A single arginine stands among the hydrophobic side chains, threonines and aspartates of this site on a DUF86 domain-containing protein from Caulobacter.

The target sequence, which may be one domain of the protein: MSKTSRDAAARLGDIEKAIQRIRLYPAGLDADGLEASFMAFDAVLMNIQVIGESVSKLPDSLKAVVDPAPPWTQIVAVRNLVSHGYPDVDPDVIWTIVTTRLEDLEVAVDQMSRALATR

The starting design, a 66-residue minibinder: MTEEELKEKQERAFRRAVAILKEYKRRLESGEDTPELRARYELLKALIGWAGGFEFDDDAIDELLQ

Predicted starting complex, target first:
Amino acid sequence: MSKTSRDAAARLGDIEKAIQRIRLYPAGLDADGLEASFMAFDAVLMNIQVIGESVSKLPDSLKAVVDPAPPWTQIVAVRNLVSHGYPDVDPDVIWTIVTTRLEDLEVAVDQMSRALATR
Amino acid sequence: MTEEELKEKQERAFRRAVAILKEYKRRLESGEDTPELRARYELLKALIGWAGGFEFDDDAIDELLQ
């Protein structure tokens, strides 16, 4: 496995771990429960930032195998979260990402992992 | 909360977020272009796009939810 393939595999692993962490904090909660758990909300935001950073380091050629593609540009842009407790983000928007868009990303990660394994 | 109530709550939050994004764009265009406002604008734009499942540029913002 080349250095580029090892680096990509590591980034895919980081994304998978971040998704798993988000899903643990807040198991069984809705958006109201997420708002009430200040520590869990901060943890979710930190892992969303990790996802953005990890996606930014994936080769464009690997992202190109994904169909349907998640909005890569938007996902990368969230890597710029600068502090927890970040005041302008509606928790319901974050909850939409958690409940709806992480599955799309997980499917994308599986497609990229399969592509790496065949080469 | 029912699935329909959750969806409606999320749609209201999405509409509020878009309204805030439009206001940030207006402030940036009026000459209030500070690093802090620019950063908030770019991050909110990213979150709206990811939550909505689509990419859009600055020129498309005024047409969102019309």

No measurements underlie these structures or binding outcomes; all are predictions.

At the start, the binder's second helix lays L43, A46, L47, W50 and A51 against a largely hydrophobic surface, with A51's backbone hydrogen-bonded to that arginine, target R101. Binder K9, R16 and R40 pair with target aspartates. Each variant is built on, and compared with, the best design so far, called the working design.

Q: What do Y24F in the first helix, L43R in the second and F54Y in the trailing loop do?

A: Computed binding stays about level, and the working design stands. F24 trades a hydrogen bond to target D88 for packing. R43 still lies against target L81 and also reaches Y86, so its long stem may substitute for leucine. Position 54 only grazes the target either way.

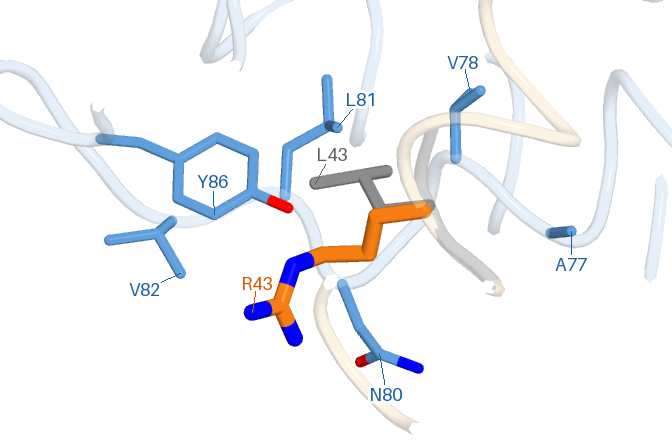
L43R near target V78, L81 and Y86, with the old side chain gray, the new one orange and target residues blue. Here and below, any dashes link polar atoms that lie close in one sampled model; the text follows the consensus of the predictions, so the two can differ.

Q: How does a variant fare with R16E in the first helix, A46M in the second and G53A in the loop?

A: It ranks worse. Binder R16's salt bridges to target D90 and D92 give way to a glutamate close to D90, a likely source of repulsion. M46 keeps alanine's partners and A53 meets target R101, but their effects cannot be separated.

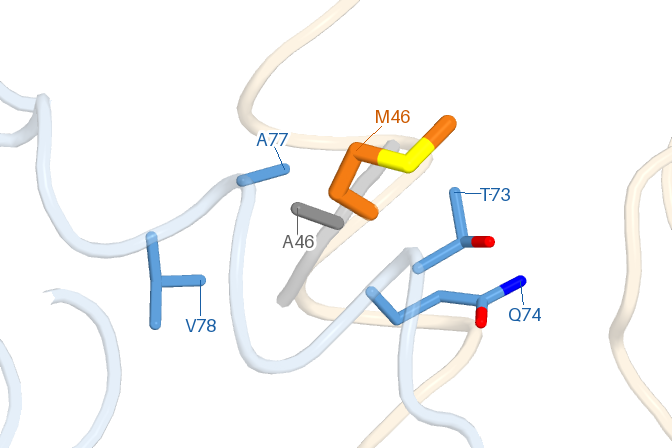
A46M beside target Q74, A77 and V78.

Q: What follows from W50L alone, in the second helix?

A: This replacement is expected to reduce affinity. Tryptophan spans target I48, I51, I75, V78, I97 and R101, whereas leucine reaches only I75 and I97. Leucine is hydrophobic too, but apparently too small to fill the pocket.

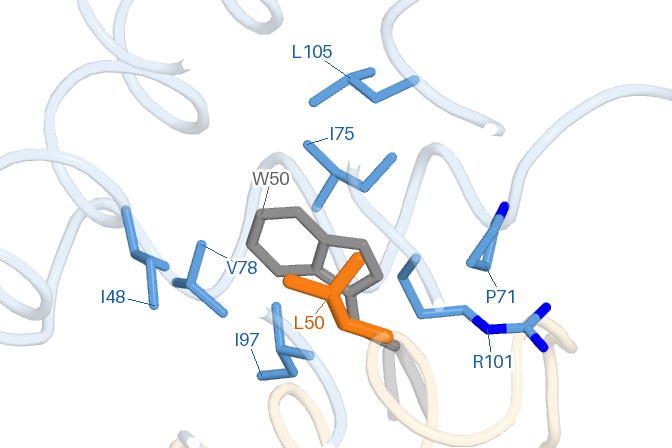
W50L among target I48, I75, V78, I97 and R101.

Q: What if second-helix A46N and A51W accompany E55F in the loop?

A: The variant comes out far behind in the prediction. Previously, A46 rests on target Q74 and A77, A51 on target T96 and I97, and E55 hydrogen-bonds to the target backbone. Crowding at the alanine positions is plausible, but the binder cannot be placed reliably, so its new contacts are unknown.

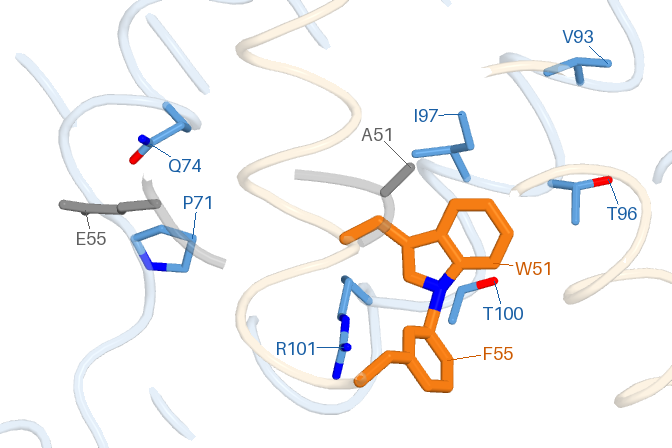
A51W and E55F with target P71, Q74, T96, I97 and R101.

Q: Where do R40I and A46L in the second helix, plus F54W in the loop, leave the binder?

A: Computed binding goes down sharply. Binder R40's salt bridge to target D88 disappears, and I40 touches P87 instead. L46 still meets target Q74 and A77, while W54 hardly engages. Lost charge pairing or added bulk could be responsible.

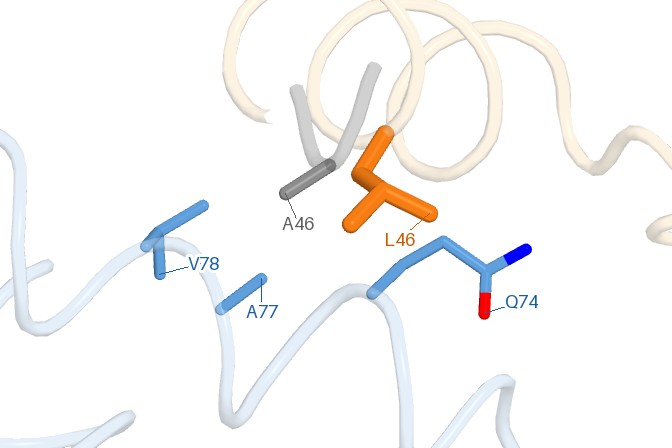
A46L facing target Q74, A77 and V78.

Q: How does second-helix L47Q perform with loop replacements F54I and E55N?

A: The variant ranks about the same and is set aside. Position 47 gives up packing against target V78 and V89, keeps I94, and hydrogen-bonds to the backbone of D88 and D90, perhaps in compensation. N55 stays against target P71 without glutamate's hydrogen bonds.

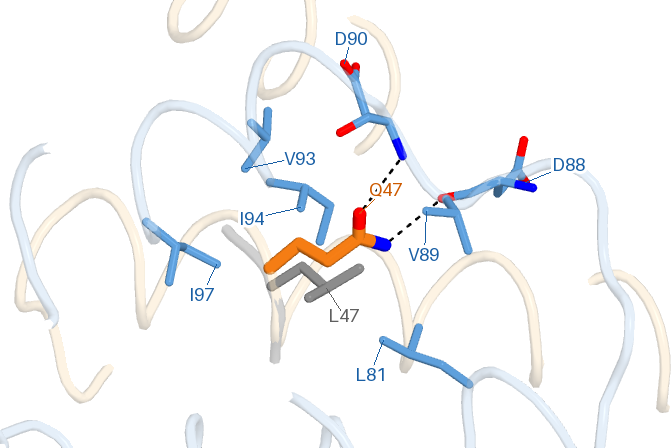
L47Q near target D88, V89, D90 and I94.

Q: What does E55N do by itself?

A: It comes out ahead in the prediction and enters the working design. Asparagine keeps contact with target P71 and the hydrogen bond to T73's backbone, but loses the one to W72. These contacts do not explain the gain, though shedding a charge may help. The result suggests that L47Q and F54I, taken together, offset this benefit in the previous variant.

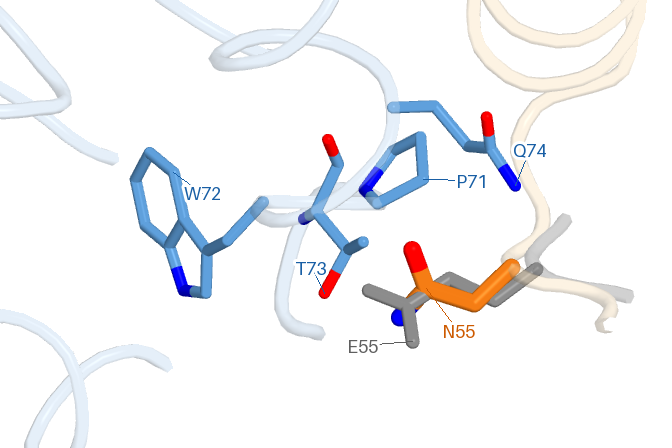
E55N beside target P71, W72 and T73.

Q: What comes of K9E in the first helix with L43A and A51Q in the second?

A: By the model, this variant is less likely to bind. Position 9 loses its salt bridge to target D32 and its contact with D92. A43 still touches target L81, Q51 reaches target T100, and the binder shifts, pulling W50 off target I48 and I97. Both the charge reversal and the disturbed pocket may contribute.

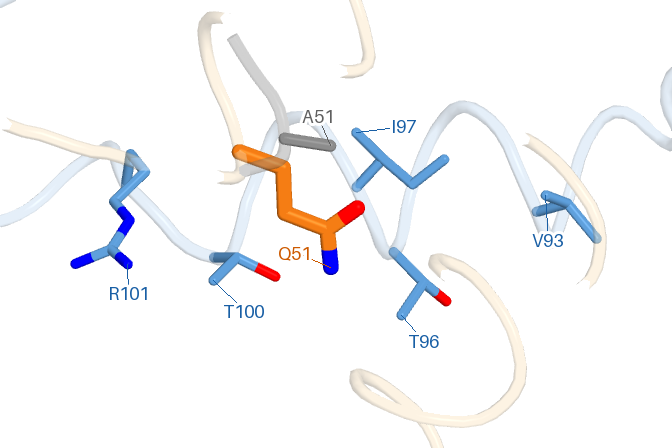
A51Q among target T96, I97, T100 and R101.

Q: How do first-helix K9F and Q10R fare alongside N55Y in the loop?

A: They rank worse. The old side chains engage target D32, D92, T96, P71 and T73, but none of the new ones holds a lasting contact. The binder settles differently, bringing its F14 onto target D92, V93 and T96, which apparently does not repay the losses.

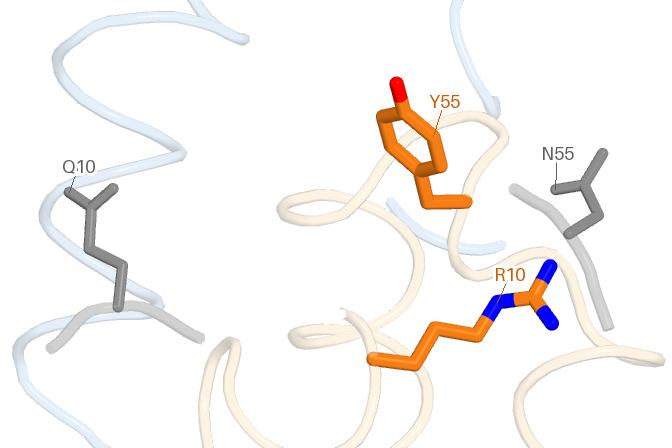
N55Y and Q10R, with the old binder laid onto the new pose and no target residue near enough to draw.

Q: What is the effect of Q10H and A13I in the first helix with A39H in the second?

A: Computed binding goes up, and all three join the working design. H10 keeps target T96, adds W95 and T100, and hydrogen-bonds to T99. I13 extends from target D92 to V93 and W95. H39 packs against target L81 and hydrogen-bonds to its backbone. This broader coverage seems to outweigh losses such as binder K9's salt bridge, although no single replacement can take the credit.

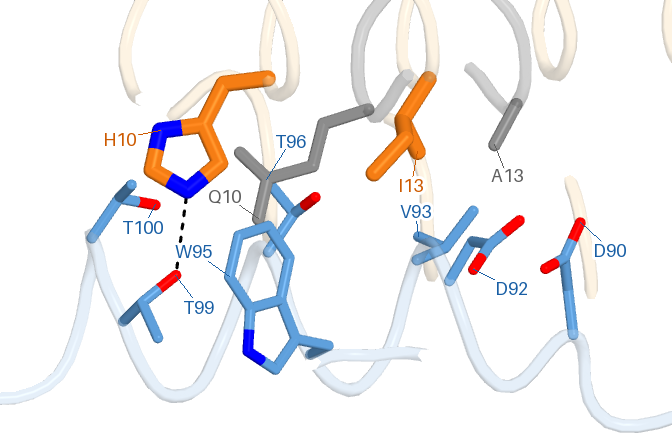
Q10H and A13I by target D92, V93, W95, T96 and T99.

Q: What about R16K in the first helix, G52M in the second and D57S in the loop?

A: The combination falls behind in the prediction. Lysine pairs only with target D90, whereas arginine's broad charged group also reaches D92, a plausible reason for the decline. M52 gains a backbone hydrogen bond to target R101, and position 57 stays out of the interface.

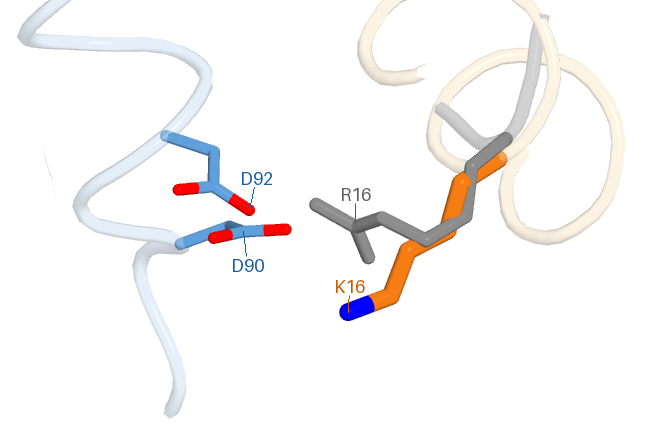
R16K opposite target D90 and D92.

Q: How does the loop replacement F54L rank alone?

A: Predicted affinity is essentially unchanged, so it is not kept. Both side chains merely brush target P71 and Q74, suggesting that the aromatic ring adds little there.

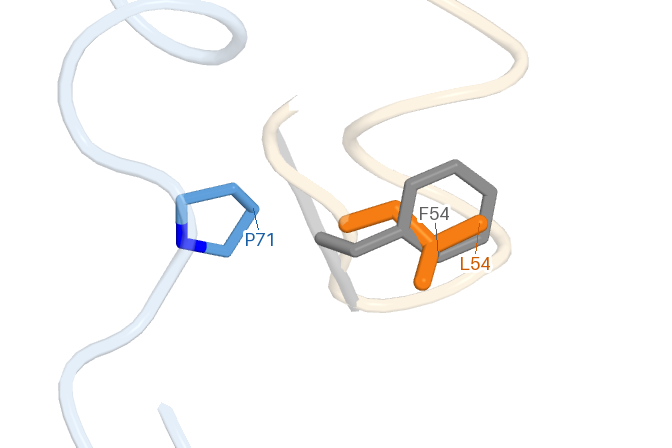
F54L near target P71.

Q: What happens with F54I, F56I and Q66S, all outside the helices?

A: The variant ranks better and becomes the working design. Before and after, position 54 skims target P71 and Q74, position 56 skims Q74, and position 66 has no persistent partner. The contacts offer no explanation for the improvement.

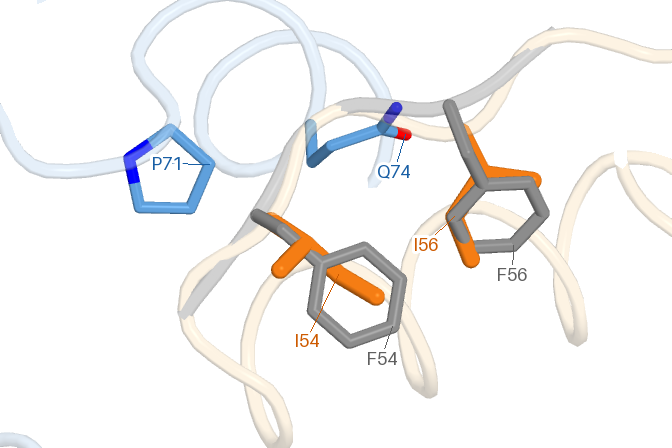
F54I and F56I beside target P71 and Q74.

Q: What does R40K do in the second helix?

A: It comes out level in the prediction, and arginine stays. Lysine still leans on target D88 but forms no salt bridge. That bridge thus looks dispensable, at least while positive charge and packing remain.

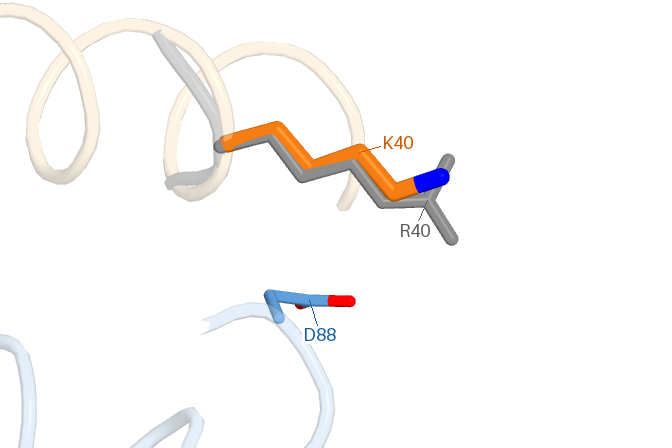
R40K next to target D88.

Q: How does R16I fare in the first helix?

A: Computed binding goes down. Isoleucine loses the salt bridges to target D90 and D92 and finds nothing in their place. This replacement isolates position 16, supporting the inference that losing arginine also hurts the R16E and R16K variants.

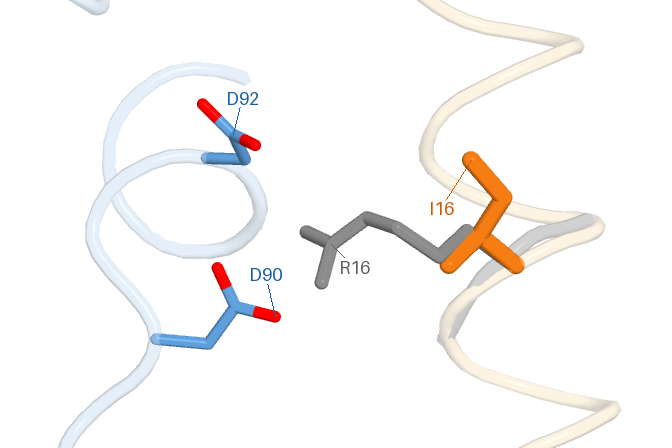
R16I opposite target D90 and D92.

Q: What results from L6A in the first helix with K45H and L47W in the second?

A: Together they are expected to reduce affinity greatly. A6 loses leucine's contact with target W95, while position 45 remains marginal. W47 keeps target V78 and V93 and adds L45, I48, V89, I94 and I97. More contacts need not mean a better fit: the ring may crowd the interface, though the loss at position 6 could also matter.

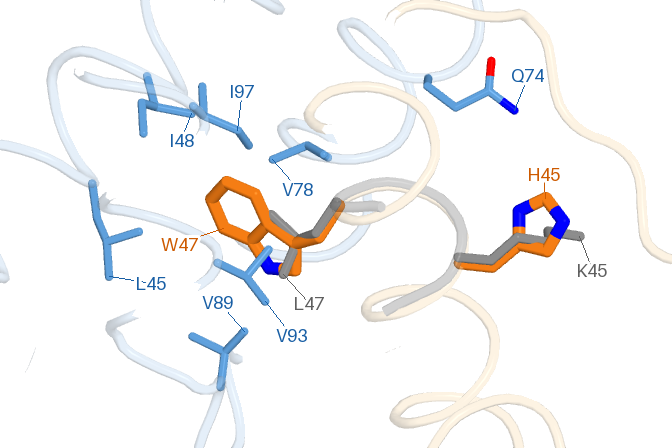
L47W and K45H with target L45, I48, Q74, V78 and V93.

The best design carries Q10H, A13I, A39H, F54I, E55N, F56I and Q66S. It ranks far better than the start, and its interface is predicted with confidence.

Its sequence: MTEEELKEKHERIFRRAVAILKEYKRRLESGEDTPELRHRYELLKALIGWAGGINIDDDAIDELLS

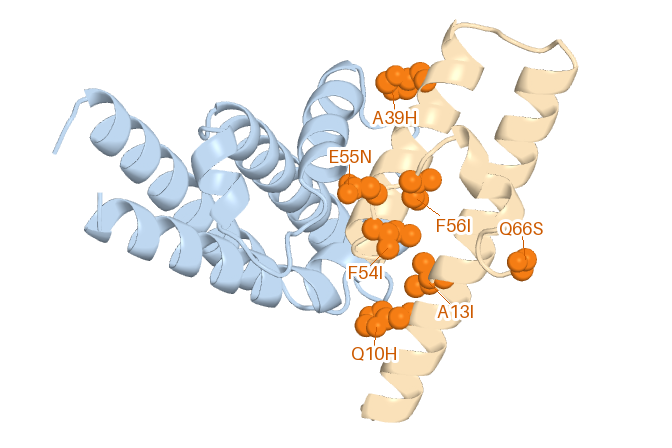
The final complex, with the target pale blue, the binder pale orange and side chains that differ from the start as orange spheres.

For this target, the predictions most clearly favor tryptophan at binder position 50, filling the hydrophobic pocket, and arginine at 16, bridging target D90 and D92. They also prefer asparagine to glutamate at 55. As a group, binder H10, I13 and H39 are favored, adding packing and hydrogen bonds around target W95, T99 and L81. Binder position 40 accepts arginine or lysine, and loop position 54 tolerates several side chains.

The predictions argue against shrinking binder W50 to leucine or giving up R16. Less certainly, since these replacements come in combinations, they favor keeping alanine at 46 and 51 and leucine at 6, and avoiding tryptophan at 47 or acidic side chains facing the target's aspartates.